The surface this nanobody covers is a patchwork of helix, strand and loop, with nonpolar side chains lying among charged ones. It belongs to an ArnR1-like winged helix-turn-helix domain-containing protein from the TACK group of archaea, and the starting design reaches it through the CDR2 and CDR3 loops. All structures and effects described here come from a prediction model, not from measurement, and real binding may differ.

The target sequence: MSVLMDAHLRILRRLERAGPEGVVASELIPDRVAREFVLKYLASKGLIVRRRKFRGERVFITTKGLVLLRDYGDGVT

The starting nanobody: QVQLVESGGGLVQAGGSLRLSCAASGRTVSDLAFGWFRQAPGKEREFVAAIIGDGSITYYADSVKGRFTISRDNAKNTVYLQMNSLKPEDTAVYYCAARKGLDGPIYEWSSYAYWGQGTQVTVSS

In silico complex, binder last:
Amino acid sequence: MSVLMDAHLRILRRLERAGPEGVVASELIPDRVAREFVLKYLASKGLIVRRRKFRGERVFITTKGLVLLRDYGDGVT
Amino acid sequence: QVQLVESGGGLVQAGGSLRLSCAASGRTVSDLAFGWFRQAPGKEREFVAAIIGDGSITYYADSVKGRFTISRDNAKNTVYLQMNSLKPEDTAVYYCAARKGLDGPIYEWSSYAYWGQGTQVTVSS
Repeated sequence: MSVLMDAHLRILRRLERAGPEGVVASELIPDRVAREFVLKYLASKGLIVRRRKFRGERVFITTKGLVLLRDYGDGVT
Repeated sequence: QVQLVESGGGLVQAGGSLRLSCAASGRTVSDLAFGWFRQAPGKEREFVAAIIGDGSITYYADSVKGRFTISRDNAKNTVYLQMNSLKPEDTAVYYCAARKGLDGPIYEWSSYAYWGQGTQVTVSS
């Protein structure tokens, strides 16, 4: 059951491009309320992990997230 | 149940190239994701590159992007790391690793269950 919106896919693709460094959560989704809502959802699906680093939270795509992007790879982004 | 054997390491001058090989054997090797990691003395094991599925998805550390290419030959169950434009900073023991699970980031070494013995790469200035 897939309930992924285009916005979720754009976030995952940005994380894919960022690689091992991940992305600072506030740079990924600037609005605090939306950020928490979206990141909790993506984490609950196993598509991202959230790591607290020295100067804030960074977000990384999981292997499951990478495989999911392949399945959506022939779709619009 | 999966065995990994690296080869191809050695001494090379800066600017040179090496090709590492990782021969994989065991059951369901085609379903595994493979990664290359490296470890220099006094440093933590560092992600280098990964290849998922039949080879259609590849992933690289920023420090090697554009210089290294990971590939696989599914008929031979072998994963390759072509290393070009080598720098002294690339000096390390290079490990081939494999995983079945999809949890966690592809670049975290603790997500990989199977490991080779390592092959030394030394890049002289």

Residues are numbered sequentially along each chain, not by an antibody scheme. Each mutant is compared with the running best, which at first is the starting design.

## Lysine at position 59

What does Tyr59Lys do in the binder's CDR2? Predicted affinity stays about the same. The tyrosine rests against target Glu16 and Leu66, and the lysine keeps these contacts while adding a salt bridge to Glu16. An exposed charge pair must compete with water, which may be why it brings no clear gain. Tyr59 stays.

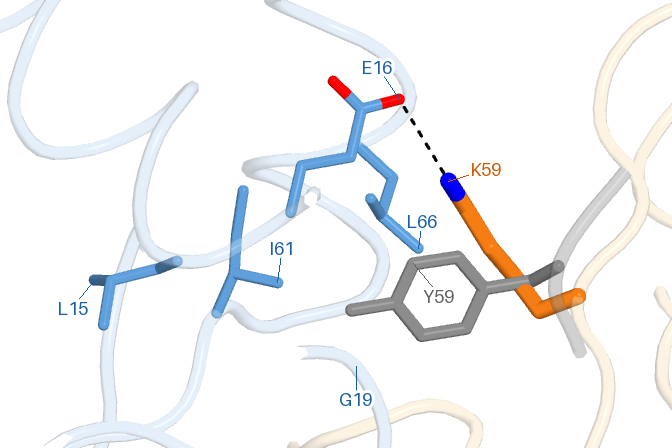
Tyr59Lys near target Glu16 and Leu66, with the old side chain in gray, the new one in orange and target residues in blue. The close-ups each come from a single predicted structure, whose polar contacts are dashed; the description keeps to bonds found in a majority of the models.

## Methionine at position 107

How does Tyr107Met fare in CDR3? It is disfavored by the calculation. The tyrosine lies on the target loop at Gly19 and Pro20, where a flat ring can cover exposed backbone and the proline ring. The mutant cannot be placed reliably on the target, so its contacts are unknown, but a flexible chain may be a poor substitute for that flat face. Tyr107 is kept.

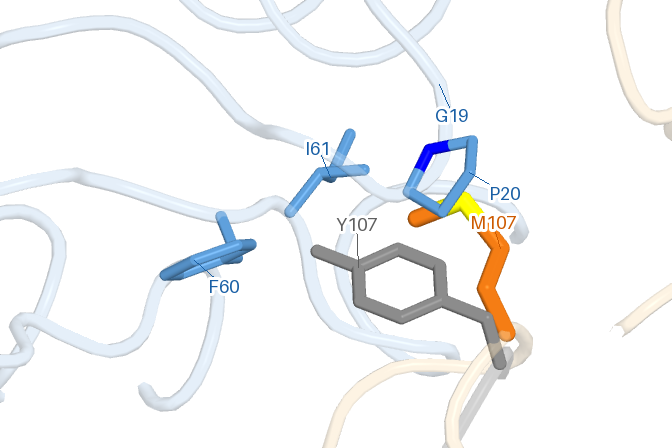
Tyr107Met with target Gly19, Pro20, Phe60 and Ile61.

## Glycine at position 56

Does Ser56Gly make a difference in CDR2? The predicted effect is neutral. Serine only grazes target Arg70, and so does glycine. The hydroxyl seems to contribute little at this edge of the interface, and the change is not carried forward.

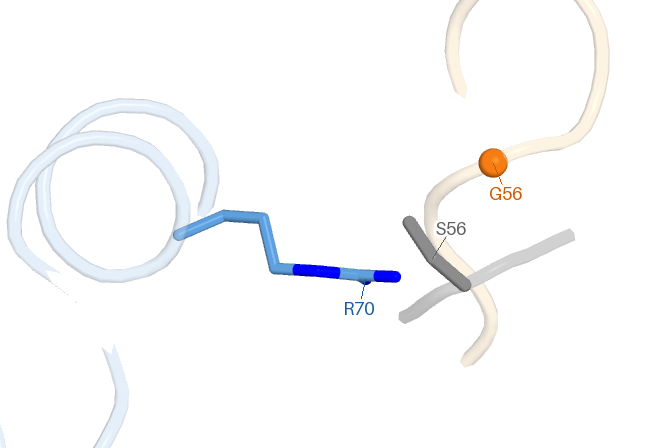
Ser56Gly beside target Arg70.

## Glutamate at position 57

What about Ile57Glu, one residue along? It is expected to reduce affinity. Isoleucine leans on target Arg70, and although glutamate could in principle pair with that arginine, the model finds no dependable arrangement for this complex. Perhaps the site needs nonpolar surface against the arginine's long stem more than it needs an opposite charge. Ile57 remains.

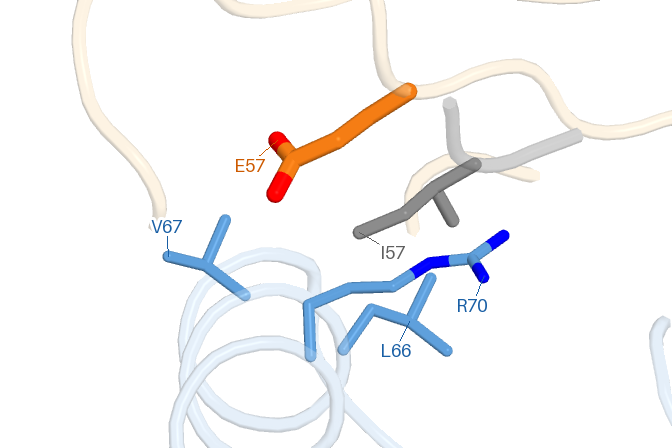
Ile57Glu with target Leu66, Val67 and Arg70.

## Valine at position 106

What follows from Ile106Val in CDR3? Predicted affinity falls. Isoleucine nestles against target Thr63 and Leu66, and its backbone hydrogen-bonds to Thr63. Valine is just one carbon smaller, yet the mutant's placement becomes uncertain. The isoleucine's full reach may be needed to fill this spot, and it is retained.

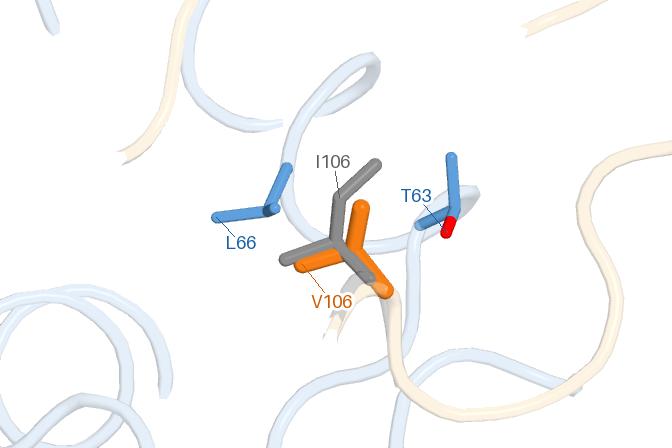
Ile106Val beside target Thr63 and Leu66.

## Tyrosine at position 57

How does Ile57Tyr compare? Predicted affinity is essentially unchanged. Like isoleucine, the ring lies against target Arg70, and the tyrosine adds a hydrogen bond to target Asp71. Taken with the glutamate mutant, this suggests that the position accepts bulky, uncharged side chains; the nearby Asp71 might also repel an acid. The running best keeps Ile57.

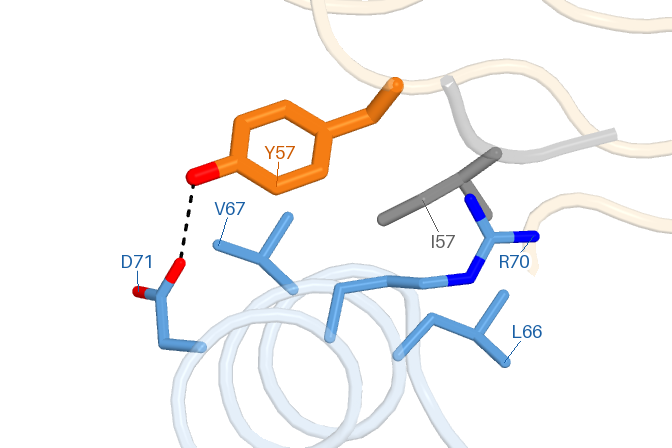
Ile57Tyr with target Val67, Arg70 and Asp71.

## Positions 105 and 108

What happens when Pro105Val and Glu108Phe are made together in CDR3? The pair is favored by the calculation. Proline touches target Val49, whereas valine reaches both Val49 and Phe60. At 108, a salt bridge to target Arg51 gives way to a ring resting against Arg51 and Phe60.

Elsewhere, binder Ile57 gains contact with target Val67, binder Tyr59 hydrogen-bonds to target Glu16, and binder Arg99 loses its hydrogen bond to target Thr63. Covering the nonpolar face of the target's strands plausibly outweighs the lost polar links, though neither change can be credited alone. Both enter the running best.

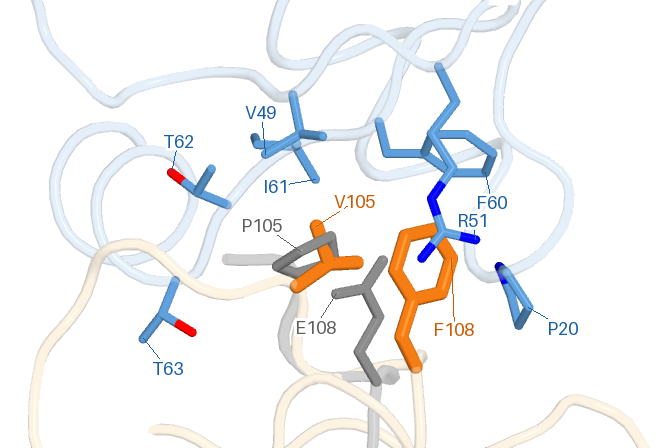
Pro105Val and Glu108Phe with target Val49, Arg51 and Phe60.

## Valine at position 104

What is the effect of Gly104Val in CDR3? Predicted affinity drops sharply. The glycine's backbone hydrogen-bonds to target Thr63, including to its main chain, and valine preserves this bonding, so the contacts do not explain the drop. Glycine can adopt backbone angles that strain other residues, and the loop may rely on that freedom. Gly104 stays.

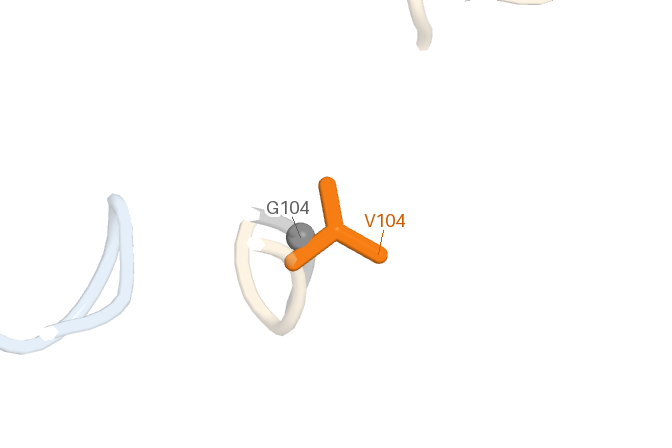
Gly104Val, with no target residue close enough to be drawn.

## Tyrosine at position 108

And if Phe108Tyr adds a hydroxyl to the ring? The predicted effect is strongly negative. Tyrosine keeps the phenylalanine's contacts with target Arg51 and Phe60 and even hydrogen-bonds to the backbone of target Pro20. Nothing in those contacts accounts for the loss, though the hydroxyl may be costly to strip of water or may shift the ring. Phe108 is kept.

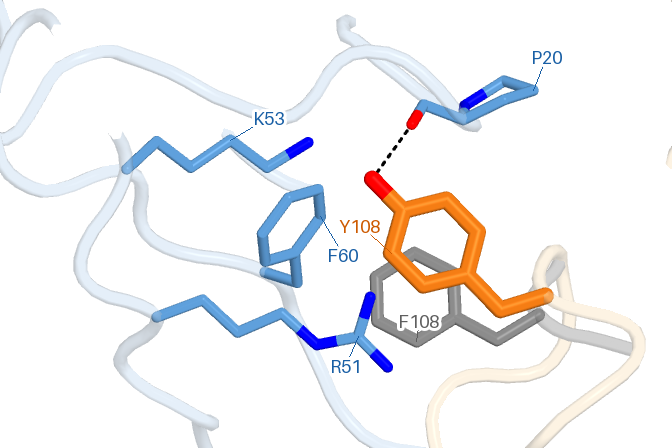
Phe108Tyr among target Pro20, Arg51, Lys53 and Phe60.

## Asparagine at position 102

Where does Leu102Asn leave the design? Predicted affinity holds roughly level. Both residues sit against target Thr63 and Lys64 and share a main-chain hydrogen bond with Lys64. The mutant loses the corresponding bond to Thr63, and binder Ile106 also loses its side-chain contact with that threonine. This CDR3 position appears to tolerate a polar residue of similar size, but Leu102 is carried on.

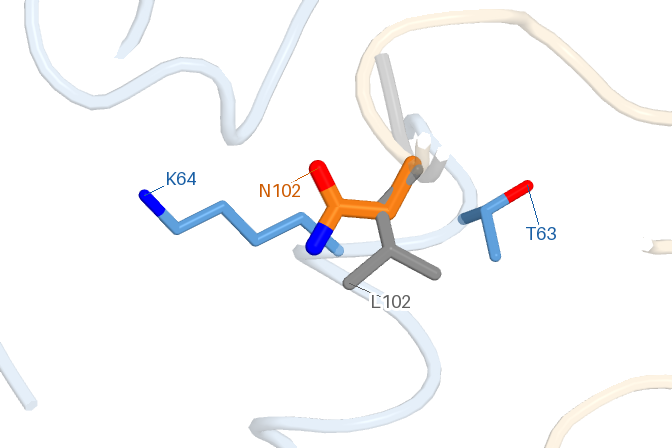
Leu102Asn beside target Thr63 and Lys64.

## Positions 104 and 107

How do Gly104Leu and Tyr107Phe fare together? They are expected to reduce affinity. Leucine maintains the backbone bonding to target Thr63, and phenylalanine covers target Gly19 and Pro20 as tyrosine does. However, binder Leu102 and Ile106 no longer rest against Thr63, which suggests a shifted loop. The earlier valine mutant makes position 104 a suspect, but the effect of Tyr107Phe alone is unknown. Neither change is kept.

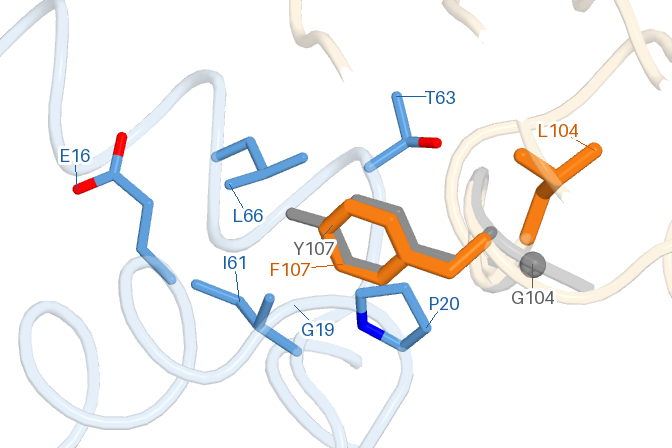
Gly104Leu and Tyr107Phe with target Gly19, Pro20, Thr63 and Leu66.

## Methionine at position 107, revisited

What does Tyr107Met do now that Val105 and Phe108 are in place? It is strongly disfavored by the calculation. Methionine touches target Pro20 but gives up the tyrosine's contact with Gly19.

The binder's other residues adjust. Framework Phe47 meets Pro20, Tyr59 reaches Gly19 and moves its hydrogen bond to the backbone of target Glu16, and Ile106 parts from target Leu66. These shifts apparently cannot make up for the missing ring, and Tyr107 remains.

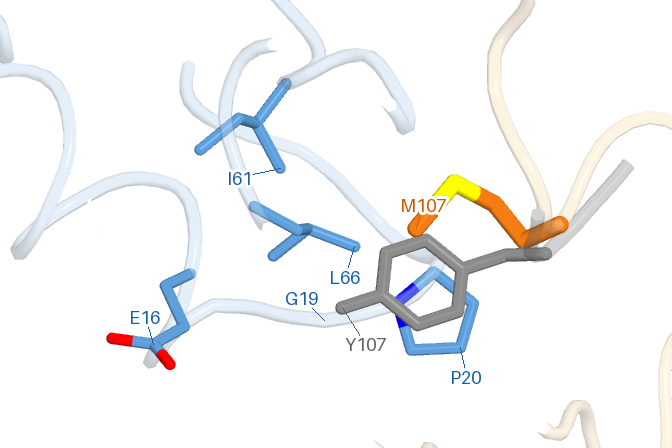
Tyr107Met with target Glu16, Gly19, Pro20 and Leu66.

## Positions 104 and 108

What comes of combining Gly104Asn with Phe108Leu? Predicted affinity falls steeply. Asparagine retains the backbone bonding to target Thr63. Leucine still touches target Arg51 but loses the phenylalanine's contact with Phe60, while binder Phe47 gains one with target Pro20. Loop strain, the lost aromatic pairing or both could be responsible, and this mutant cannot separate them. Both changes are dropped.

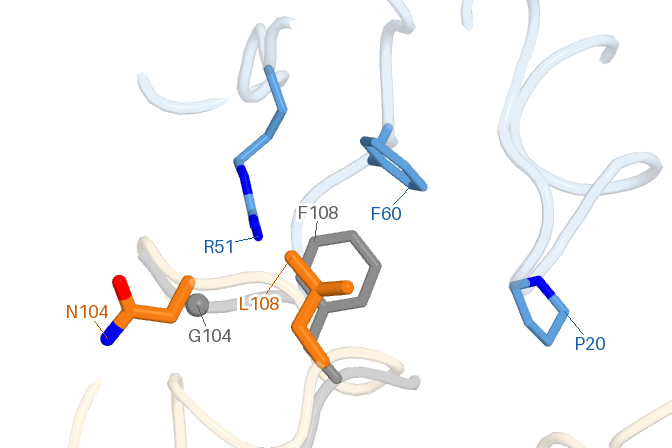
Gly104Asn and Phe108Leu with target Pro20, Arg51 and Phe60.

## Threonine at position 106

How does the interface respond to Ile106Thr? The change is expected to reduce affinity greatly. Threonine still touches target Leu66, but it replaces the isoleucine's nonpolar contact with target Thr63 by a hydrogen bond. Valine and threonine are both shorter than isoleucine and both do worse, so filling this space probably matters more than bonding to its polar neighbor. Ile106 stays.

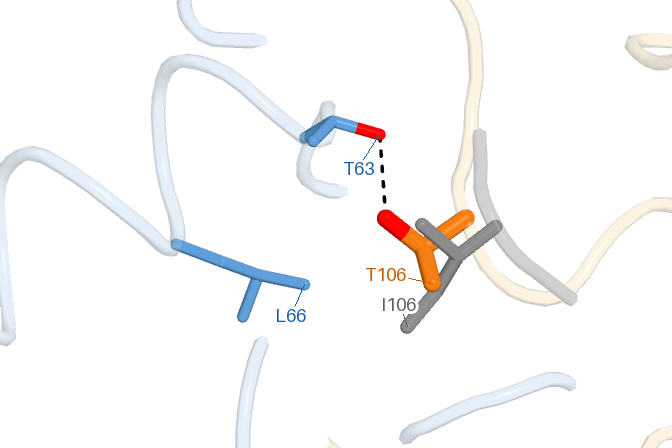
Ile106Thr beside target Thr63 and Leu66.

## Threonine at position 33

What does Ala33Thr do in CDR1? The predicted effect is positive. Alanine has no consistent contact with the target, whereas threonine just brushes target Thr63; meanwhile binder Ile57 loses touch with target Val67. So light a contact hardly explains the gain, and the larger side chain may instead help support the neighboring binder loops. Thr33 joins the running best.

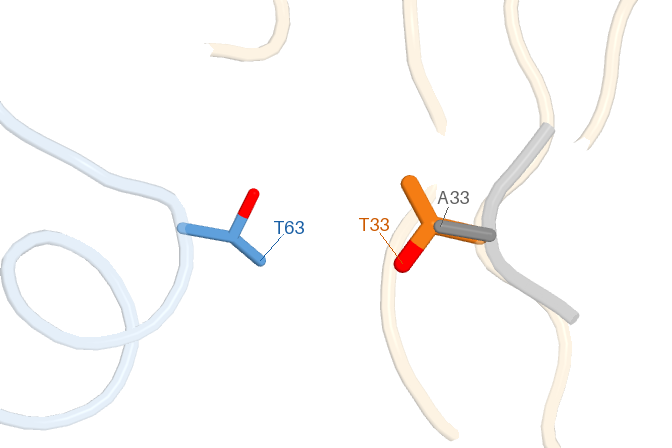
Ala33Thr near target Thr63.

## Asparagine at position 107

What is the outcome of Tyr107Asn? Predicted affinity falls by a wide margin. Asparagine touches target Pro20 and hydrogen-bonds to its backbone, but no longer covers Gly19. Binder Tyr59 moves onto Gly19, bonding to its backbone in place of target Glu16, and binder Ile57 regains target Val67. As with methionine, the likely shortfall is the absence of a broad ring over this loop. Tyr107 is retained.

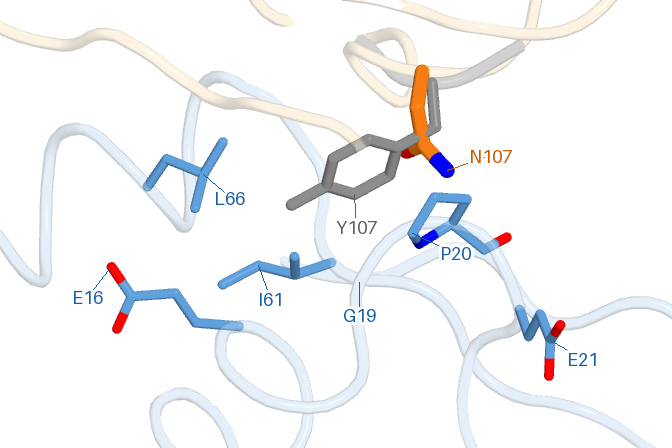
Tyr107Asn with target Glu16, Gly19 and Pro20.

## Valine at position 99

What about Arg99Val, at the start of CDR3? It is expected to enhance affinity. In the running best the arginine has no steady contact with the target, and valine makes none either. Binder Ile57 recovers its contact with target Val67, while binder Leu102 loses its main-chain hydrogen bond to target Thr63. These contacts offer no clear explanation. A compact side chain may brace the loop better, or removing a positive charge may suit a site rich in arginine and lysine. Val99 is carried forward.

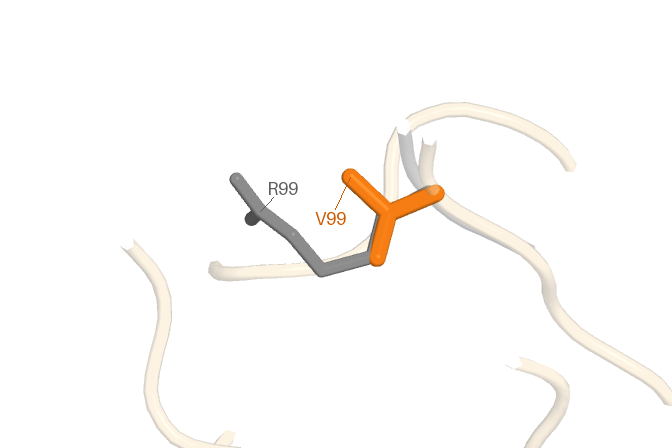
Arg99Val, with no target residue near enough to be shown.

## What this target asks of a binder

The overall best design carries Ala33Thr, Arg99Val, Pro105Val and Glu108Phe. The calculation favors it by a large margin over the start and models its interface with confidence.

Its sequence: QVQLVESGGGLVQAGGSLRLSCAASGRTVSDLTFGWFRQAPGKEREFVAAIIGDGSITYYADSVKGRFTISRDNAKNTVYLQMNSLKPEDTAVYYCAAVKGLDGVIYFWSSYAYWGQGTQVTVSS

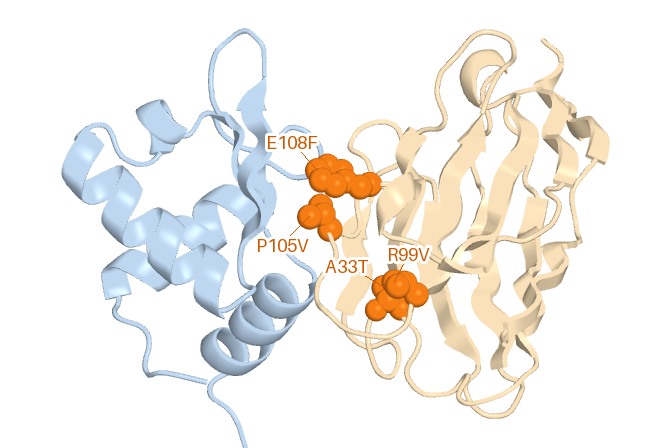
The whole final complex, with the target in pale blue, the binder in pale orange and the side chains that differ from the start as orange spheres.

The predictions favor a CDR3 that combines backbone hydrogen bonds with closely fitted nonpolar side chains. Binder residues 102 and 104 bond through their backbones to target Lys64 and Thr63, respectively. Position 102 accepts leucine or asparagine, whereas 104 does best as glycine. Position 106 calls for isoleucine against target Thr63 and Leu66, and 107 for an aromatic ring, with tyrosine the best supported, over target Gly19 and Pro20. Val105 and Phe108 are favored as a pair over target Val49, Arg51 and Phe60.

In CDR2, Ile52 rests on target Thr63 and Leu66, though no mutant tests it. Position 57 takes isoleucine or tyrosine against target Arg70, and 59 takes tyrosine or lysine beside target Glu16 and Leu66. Thr33 and Val99 are also favored despite little or no direct contact.

The calculations argue against replacing Gly104, shortening Ile106, removing the ring at 107, adding a hydroxyl at 108 or placing glutamate at 57. Side chains that add a hydrogen bond or salt bridge bring no predicted gain on their own here, and they are strongly disfavored at 106, 107 and 108, where well-fitted nonpolar and aromatic surface appears to matter most.